User: The target is the ribonuclease H1 N-terminal domain-containing protein of Boletus edulis BED1, possibly just one domain: MPVVTAPPVPTLLDSPVTTVKVNGQTIYRKTYKGTDFDVPKEDSEGPFYVITKGYRIGIIDNWGVASDAVTGVSGAVFCKVDTMEAALAKMLRAIDSKAAKVLEKK
The starting nanobody is: QVQLVESGGGLVQPGGSLRLSCAASRSLKNALLYGWYRQAPGKERESVASHIFLGPIKYADSVKGRFTISRDNAKNTVYLQMNSLKPEDTAVYYCTTNYGLVLGRSWGQGTQVTVSS

In silico complex, binder last:
Amino acid sequence: MPVVTAPPVPTLLDSPVTTVKVNGQTIYRKTYKGTDFDVPKEDSEGPFYVITKGYRIGIIDNWGVASDAVTGVSGAVFCKVDTMEAALAKMLRAIDSKAAKVLEKK
Amino acid sequence: QVQLVESGGGLVQPGGSLRLSCAASRSLKNALLYGWYRQAPGKERESVASHIFLGPIKYADSVKGRFTISRDNAKNTVYLQMNSLKPEDTAVYYCTTNYGLVLGRSWGQGTQVTVSS
């Protein structure tokens, strides 16, 4: 097995993915700087909905699922992007700036 | 996992050029890292050229100005253009990627490059 020196974002690429079932749907998650966020399955081709404030935060490739995270919540922040690289740029920047937040239902 | 198949290796004289290709079994749109490593006999595998998401393309000092990494997303292929080849470039060259965040690091089986007069 080759030994690869650490990449510039080493903890994210090398960190374990976890899974959670929500209403029978498998959700993948990663952790960056202590913040958990949703990630799409490996064969997703987008589009990607990046939710930085909502009932869930992360990168979701299904509008039905993404809309559940942002509908009926004041202060939701999300956008649509076409590539996983763009999605990660927005998500990681939000975590780095402490702007990412899981919002509670009232 | 992503399957990676390298091609384009061979025997070339010093000063010559080769272009290596790495065909990926999935769209490179989701590749968060792609690169080329090489391993000469008796040596550890070393990075030659790589691009990690949100970062610049990096080259080993020994190949800067001579090698160029690129990719063609329409063909799902990563390239390594190798110019001004030297005997010390002789190695097995491996393509590698981190495909998305769910799949881990994948490696090709390698292609031999031999630079010899």
Where do they meet?

Model: The target offers a hydrophobic patch, including helix residues Val9, Leu13, Met84 and Leu88, beside an acidic loop running from Glu42 to Glu45. Numbering is sequential along each chain, without an antibody scheme. All structures and outcomes here are computed predictions, not binding measurements.

User: What does Ile52→Phe + Arg105→Asp do? The binder's Ile52, in CDR2, touches target Pro7, and its Arg105, in CDR3, touches Val4.

Model: It is predicted to weaken binding greatly, and no reliable complex emerges. Either the added bulk or the charge reversal could be responsible.

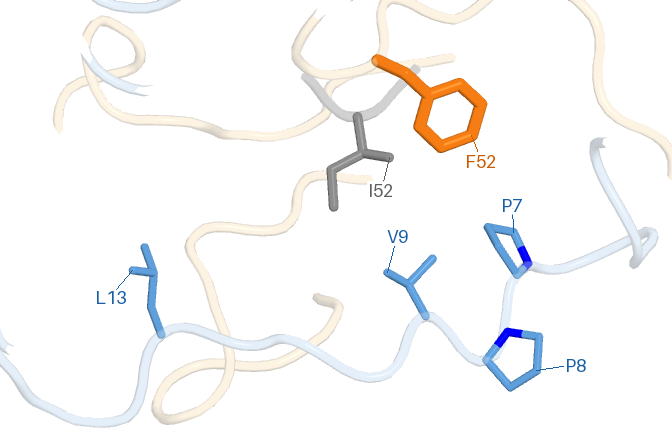
Ile52→Phe near target Pro7 and Val9, with the old side chain gray, the new one orange and target residues blue. Here and below, any dashes link polar atoms that lie close in one sampled model; only those that persist from model to model count as bonds in the text.

User: And Phe53→Ile + Leu103→Arg? Phe53 in CDR2 lies against target Val9, Glu85 and Leu88, and Leu103 in CDR3 against Glu42.

Model: This step is predicted to strengthen binding and becomes the parent sequence. Ile53 keeps only Glu85, while Arg103 forms a salt bridge with Glu42. A polar residue plausibly suits that acidic loop, though neither mutation is isolated.

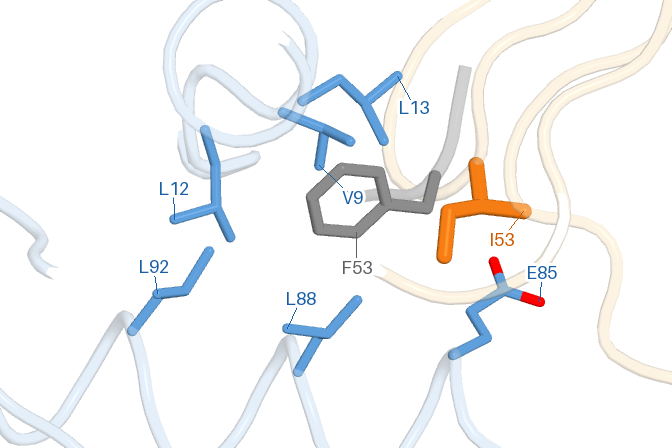
Phe53→Ile beside target Val9, Glu85 and Leu88.

User: What about Arg103→Thr, replacing the residue paired with target Glu42?

Model: Predicted binding is about unchanged, so arginine stays. Threonine hydrogen-bonds to Glu42, suggesting that a neutral polar partner can stand in for the charge.

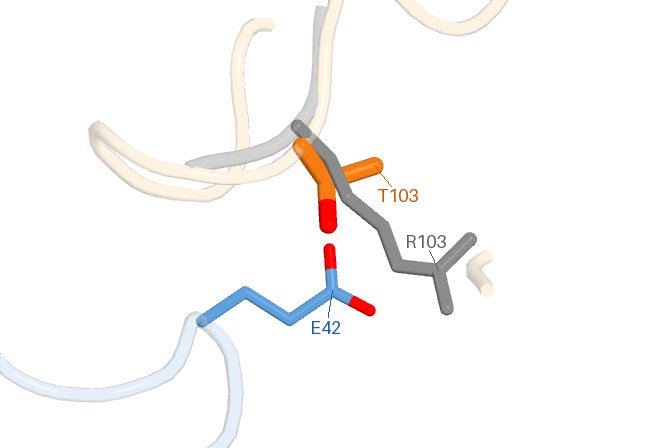
Arg103→Thr beside target Glu42.

User: Asn98 in CDR3 touches target Leu13. How does Asn98→Gln fare?

Model: It is predicted to strengthen binding and is kept. Gln98 still touches Leu13, and the binder's Val102 gains a backbone hydrogen bond to Glu42. The longer side chain may settle the loop differently.

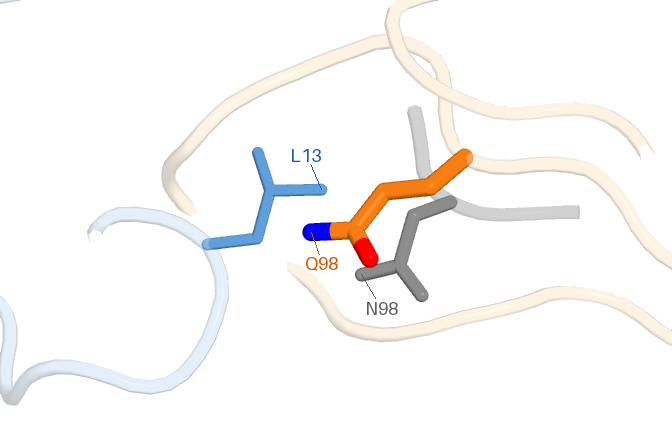
Asn98→Gln beside target Leu13.

User: Leu32→Phe + Arg105→Phe? Leu32 in CDR1 meets target Leu13, Met84 and Leu88, while Arg105 now has no stable partner.

Model: The pair is predicted to weaken binding sharply, with no dependable placement. A ring at 32 may crowd the patch, but position 105 could also contribute.

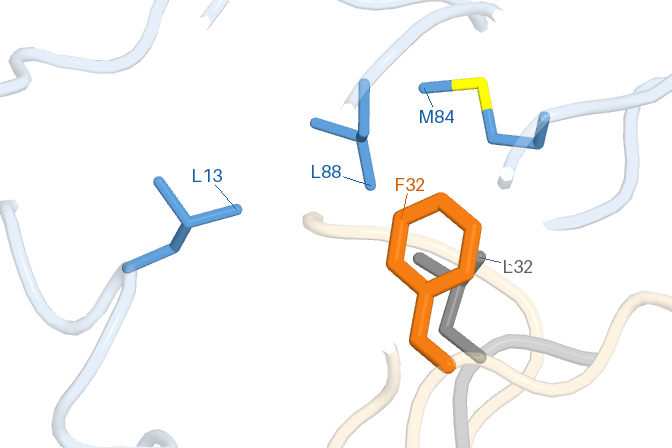
Leu32→Phe among target Leu13, Met84 and Leu88.

User: Leu33→Arg + Gly100→Ser? Leu33 in CDR1 touches target Leu13, and the backbone of Gly100 in CDR3 hydrogen-bonds to Glu42.

Model: Together they are predicted to strengthen binding, and both carry forward. Arg33 keeps Leu13 and adds a salt bridge to Asp14, while Ser100 rests against Glu42. Arginine probably suits this border, with its stem on the leucine and its charge at the acid, although serine may share the credit.

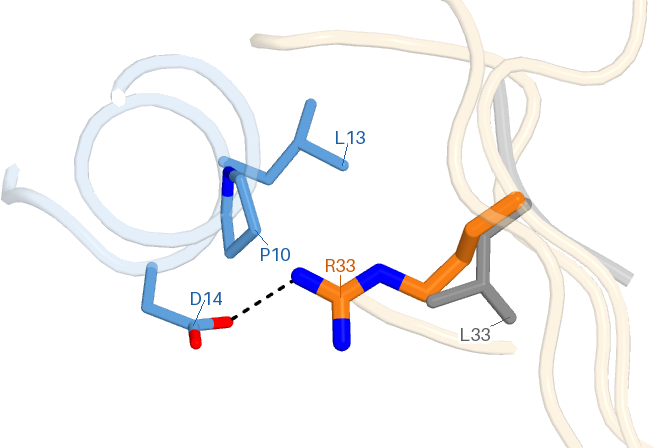
Leu33→Arg beside target Leu13 and Asp14.

User: Ile53→Val + Leu54→Asp + Leu101→Val? Ile53 touches target Glu85, and Leu54 covers Val9, Glu85, Leu88 and Ala89. Leu101 in CDR3 contacts Leu12, Leu13, Lys30, Val39, Met84 and Leu88.

Model: This is predicted to weaken binding severely, and the model cannot place the binder with confidence. Shorter side chains may underfill the site, and aspartate could repel Glu85.

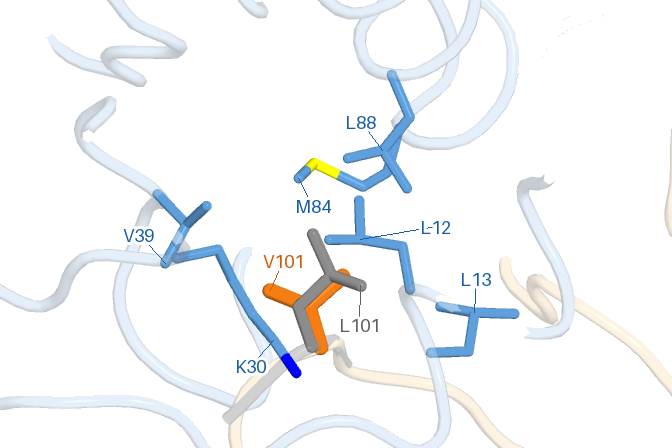
Leu101→Val among target Leu13, Lys30, Val39 and Met84.

User: Asn30→Gln + Gly55→Val + Tyr99→Leu? Asn30 in CDR1 hydrogen-bonds to target Glu45. Gly55 in CDR2 and Tyr99 in CDR3 make no lasting contact.

Model: The trio is predicted to strengthen binding and joins the parent sequence. Gln30 lies on Phe48 and hydrogen-bonds to the backbone of Asp82 and Met84, Val55 reaches Val9, and Leu99 has no steady partner. The binder's Arg26 also switches its salt bridge from Glu45 to Asp43. The added packing may help, but the credit cannot be divided.

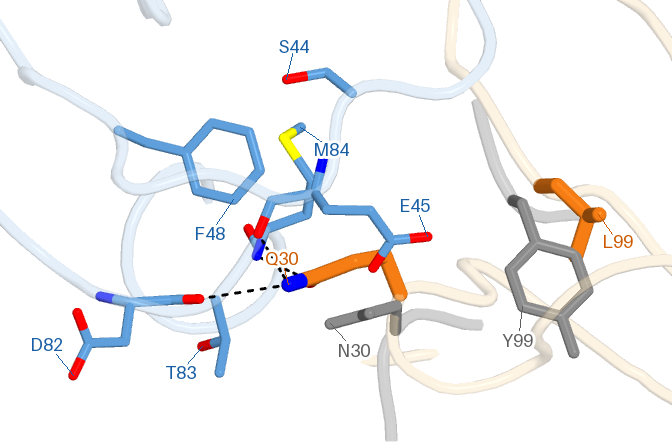
Asn30→Gln and Tyr99→Leu, with target Glu45, Phe48, Asp82 and Met84.

User: Ser27→Tyr + Ile53→Pro? Ser27 in CDR1 has no regular partner, and Ile53 now touches target Glu85 and Leu88.

Model: These are predicted to weaken binding and are dropped. Tyr27 reaches Glu45 and Pro53 keeps both contacts, but the binder's Leu54 loses Val9 and Glu85. Proline's constrained backbone may displace its neighbor.

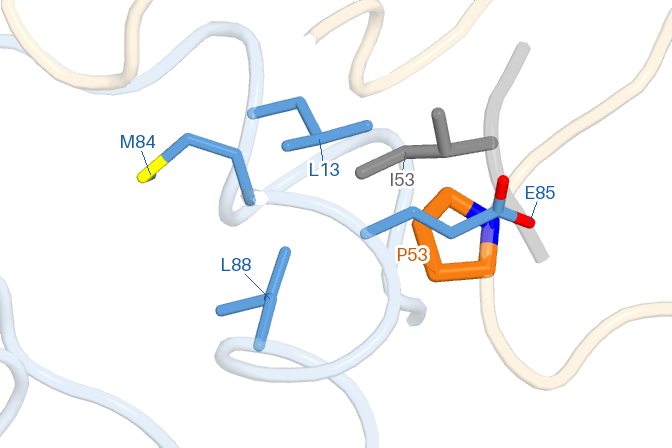
Ile53→Pro beside target Glu85 and Leu88.

User: Arg26→Gln + Leu101→Gly + Arg105→Phe? Arg26 in CDR1 pairs with target Asp43, and Arg105 has no steady contact. Leu101 sits among Lys30, Val39, Met84 and Leu88, with a backbone hydrogen bond to Lys30.

Model: The step is predicted to weaken binding greatly, leaving the pose uncertain. Glycine would probably leave a hydrophobic cavity, and glutamine cannot form the salt bridge.

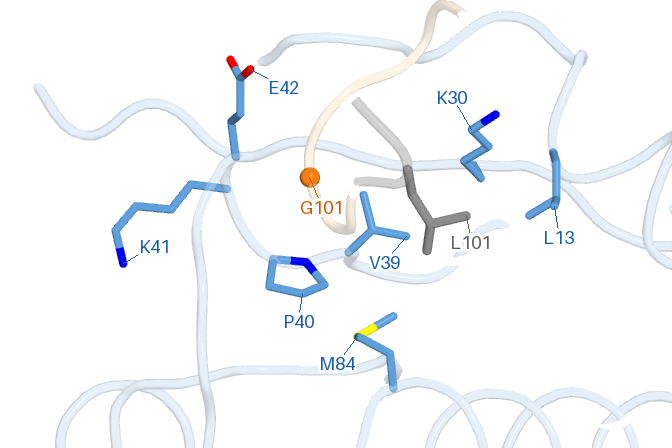
Leu101→Gly laid onto the earlier pose, near target Lys30, Val39 and Met84.

User: Arg33→Asp + Ile52→Val? Arg33 touches target Leu13 and pairs with Asp14, while Ile52 now rests on Pro10.

Model: This combination is predicted to weaken binding. The pose shifts, with Asp33 only grazing Pro10 and Val52 brushing Pro10 and Leu12. Repulsion from Asp14 is a plausible cause, though shortening residue 52 may matter too.

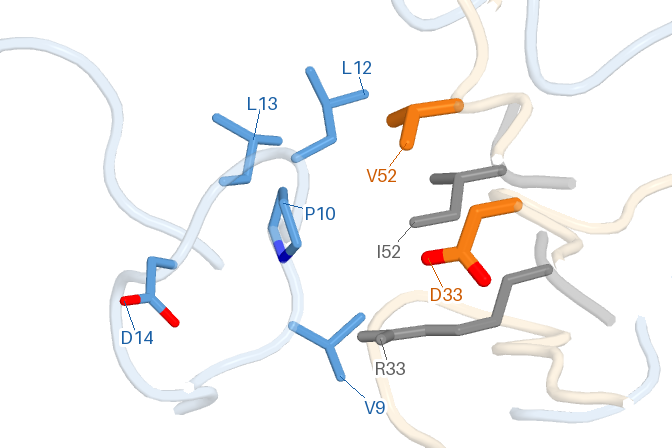
Arg33→Asp and Ile52→Val near target Pro10, Leu13 and Asp14.

User: Gln30→Asn + Val55→Gly + Lys58→Glu? Gln30 contacts target Phe48 and the Asp82 and Met84 backbone. Val55 touches Val9, and Lys58 in CDR2 has no stable partner.

Model: Predicted binding hardly moves, so the parent sequence stands. Asn30 retains Phe48 and the Met84 hydrogen bond, while Gly55 and Glu58 make no lasting contact. The binder's Ile52 picks up Val9, perhaps compensating. Neither Gln30 nor Val55 appears indispensable.

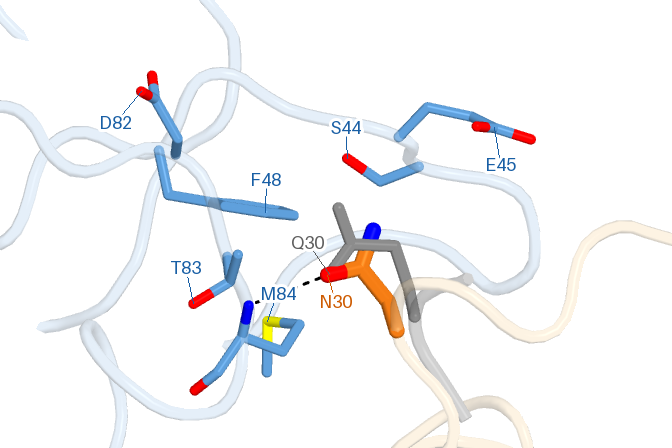
Gln30→Asn beside target Phe48, Asp82 and Met84.

User: Ile52→Arg + Ile53→Leu? Ile52 rests on target Pro10, and Ile53 on Glu85 and Leu88.

Model: They are predicted to weaken binding substantially. Arg52 finds no partner, Leu53 touches Met84 and Glu85, and the binder's Leu54 loses its backbone hydrogen bond to Glu85. A charge may fit poorly on this nonpolar stretch, or leucine may reposition CDR2.

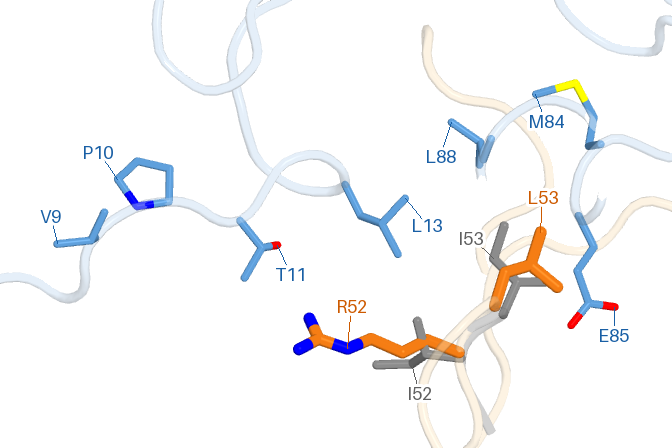
Ile52→Arg and Ile53→Leu near target Pro10, Met84 and Glu85.

User: Ile53→Phe + Val55→Gly + Arg103→Leu? The parent residues contact target Glu85 and Leu88, Val9, and Glu42, respectively.

Model: These reversions are predicted to weaken binding greatly. Phe53 spreads onto Val9 and Leu13, Gly55 loses its contact, and Leu103 touches Glu42 without a salt bridge. Since Gly55 was tolerated earlier, the bulk at 53 or the lost polarity at 103 seems the likelier cause.

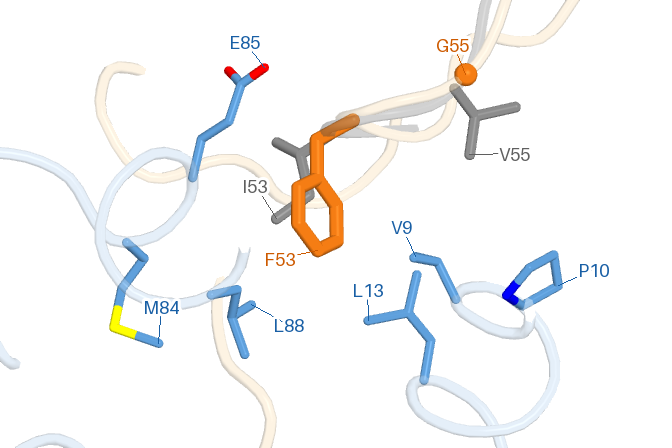
Ile53→Phe and Val55→Gly near target Val9, Leu13, Glu85 and Leu88.

User: Val102 in CDR3 lies against target Tyr28 and Glu42. What does Val102→Tyr do?

Model: Alone, it is predicted to weaken binding sharply. Tyrosine adds Val17, Lys41 and a hydrogen bond to the Pro40 backbone, but the binder's Gln30, Leu32 and Leu54 each lose an interaction. The ring may lever the other loops out of position.

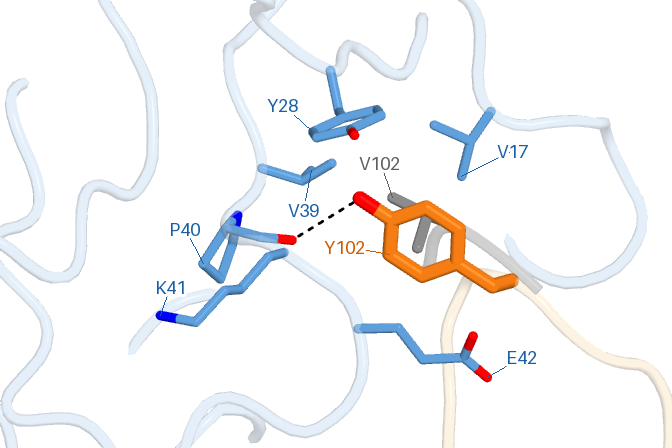
Val102→Tyr among target Val17, Tyr28, Pro40 and Glu42.

User: And Leu32→Glu, where leucine touches target Leu13 and Met84?

Model: This mutation is predicted to weaken binding severely, with no trustworthy complex. Burying a carboxylate against hydrophobic side chains probably costs too much.

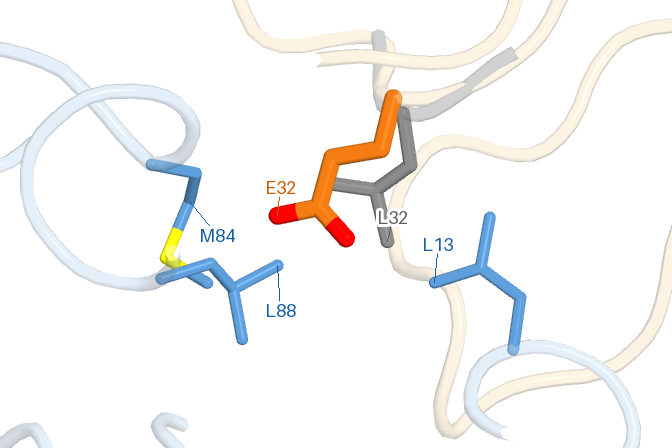
Leu32→Glu laid onto the earlier pose, near target Leu13, Met84 and Leu88.

User: Arg26→Phe + Ile52→Val + Leu101→Gly? Arg26 pairs with target Asp43, Ile52 touches Pro10, and Leu101 sits among Lys30, Val39, Met84 and Leu88.

Model: The set is predicted to weaken binding greatly, and no convincing pose results. Every variant that shrinks Leu101 behaves this way, suggesting an anchor, although it is never mutated alone.

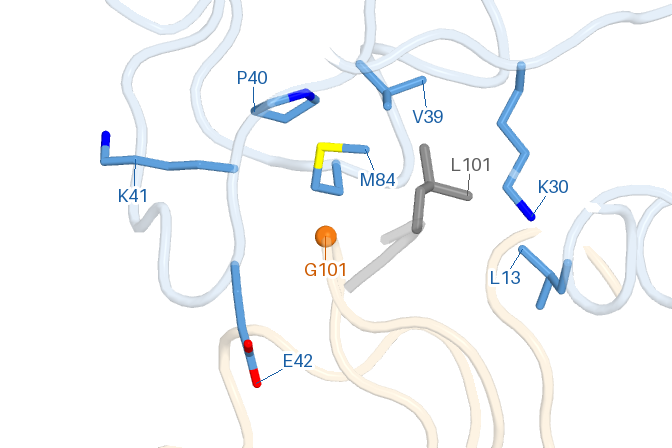
Leu101→Gly laid onto the earlier pose, beside target Lys30, Val39 and Met84.

User: Which design is best overall?

Model: The parent sequence carrying Asn30→Gln + Leu33→Arg + Phe53→Ile + Gly55→Val + Asn98→Gln + Tyr99→Leu + Gly100→Ser + Leu103→Arg. It has a confidently modelled interface and is predicted to bind far more strongly than the start.
Its sequence is: QVQLVESGGGLVQPGGSLRLSCAASRSLKQALRYGWYRQAPGKERESVASHIILVPIKYADSVKGRFTISRDNAKNTVYLQMNSLKPEDTAVYYCTTQLSLVRGRSWGQGTQVTVSS

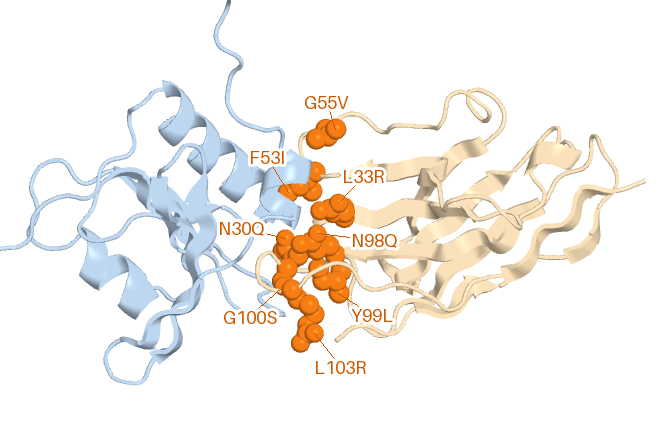
The final complex, with the target pale blue, the binder pale orange and side chains that differ from the start as orange spheres.

User: What does this target want from a binder?

Model: The predictions favor an aliphatic center: the binder's Leu32 and Leu101 around target Met84, and its Ile52, Ile53 and Leu54 along target Val9, Pro10, Glu85 and Leu88. They also favor a compact valine at 102 and glutamine at 98, near target Leu13.

At the acidic rim they favor the binder's Arg33 facing Asp14 and arginine or threonine at 103 facing Glu42. Arg26 pairs with Asp43, though that bridge appears dispensable, and positions 30 and 55 seem more forgiving.

The clearest things to avoid are an acid at 32 and a large ring at 102. Less certainly, because those mutations come in groups, the predictions disfavor shrinking Leu101, acids at 33 or 54, and bulky residues at 32, 52 or 53.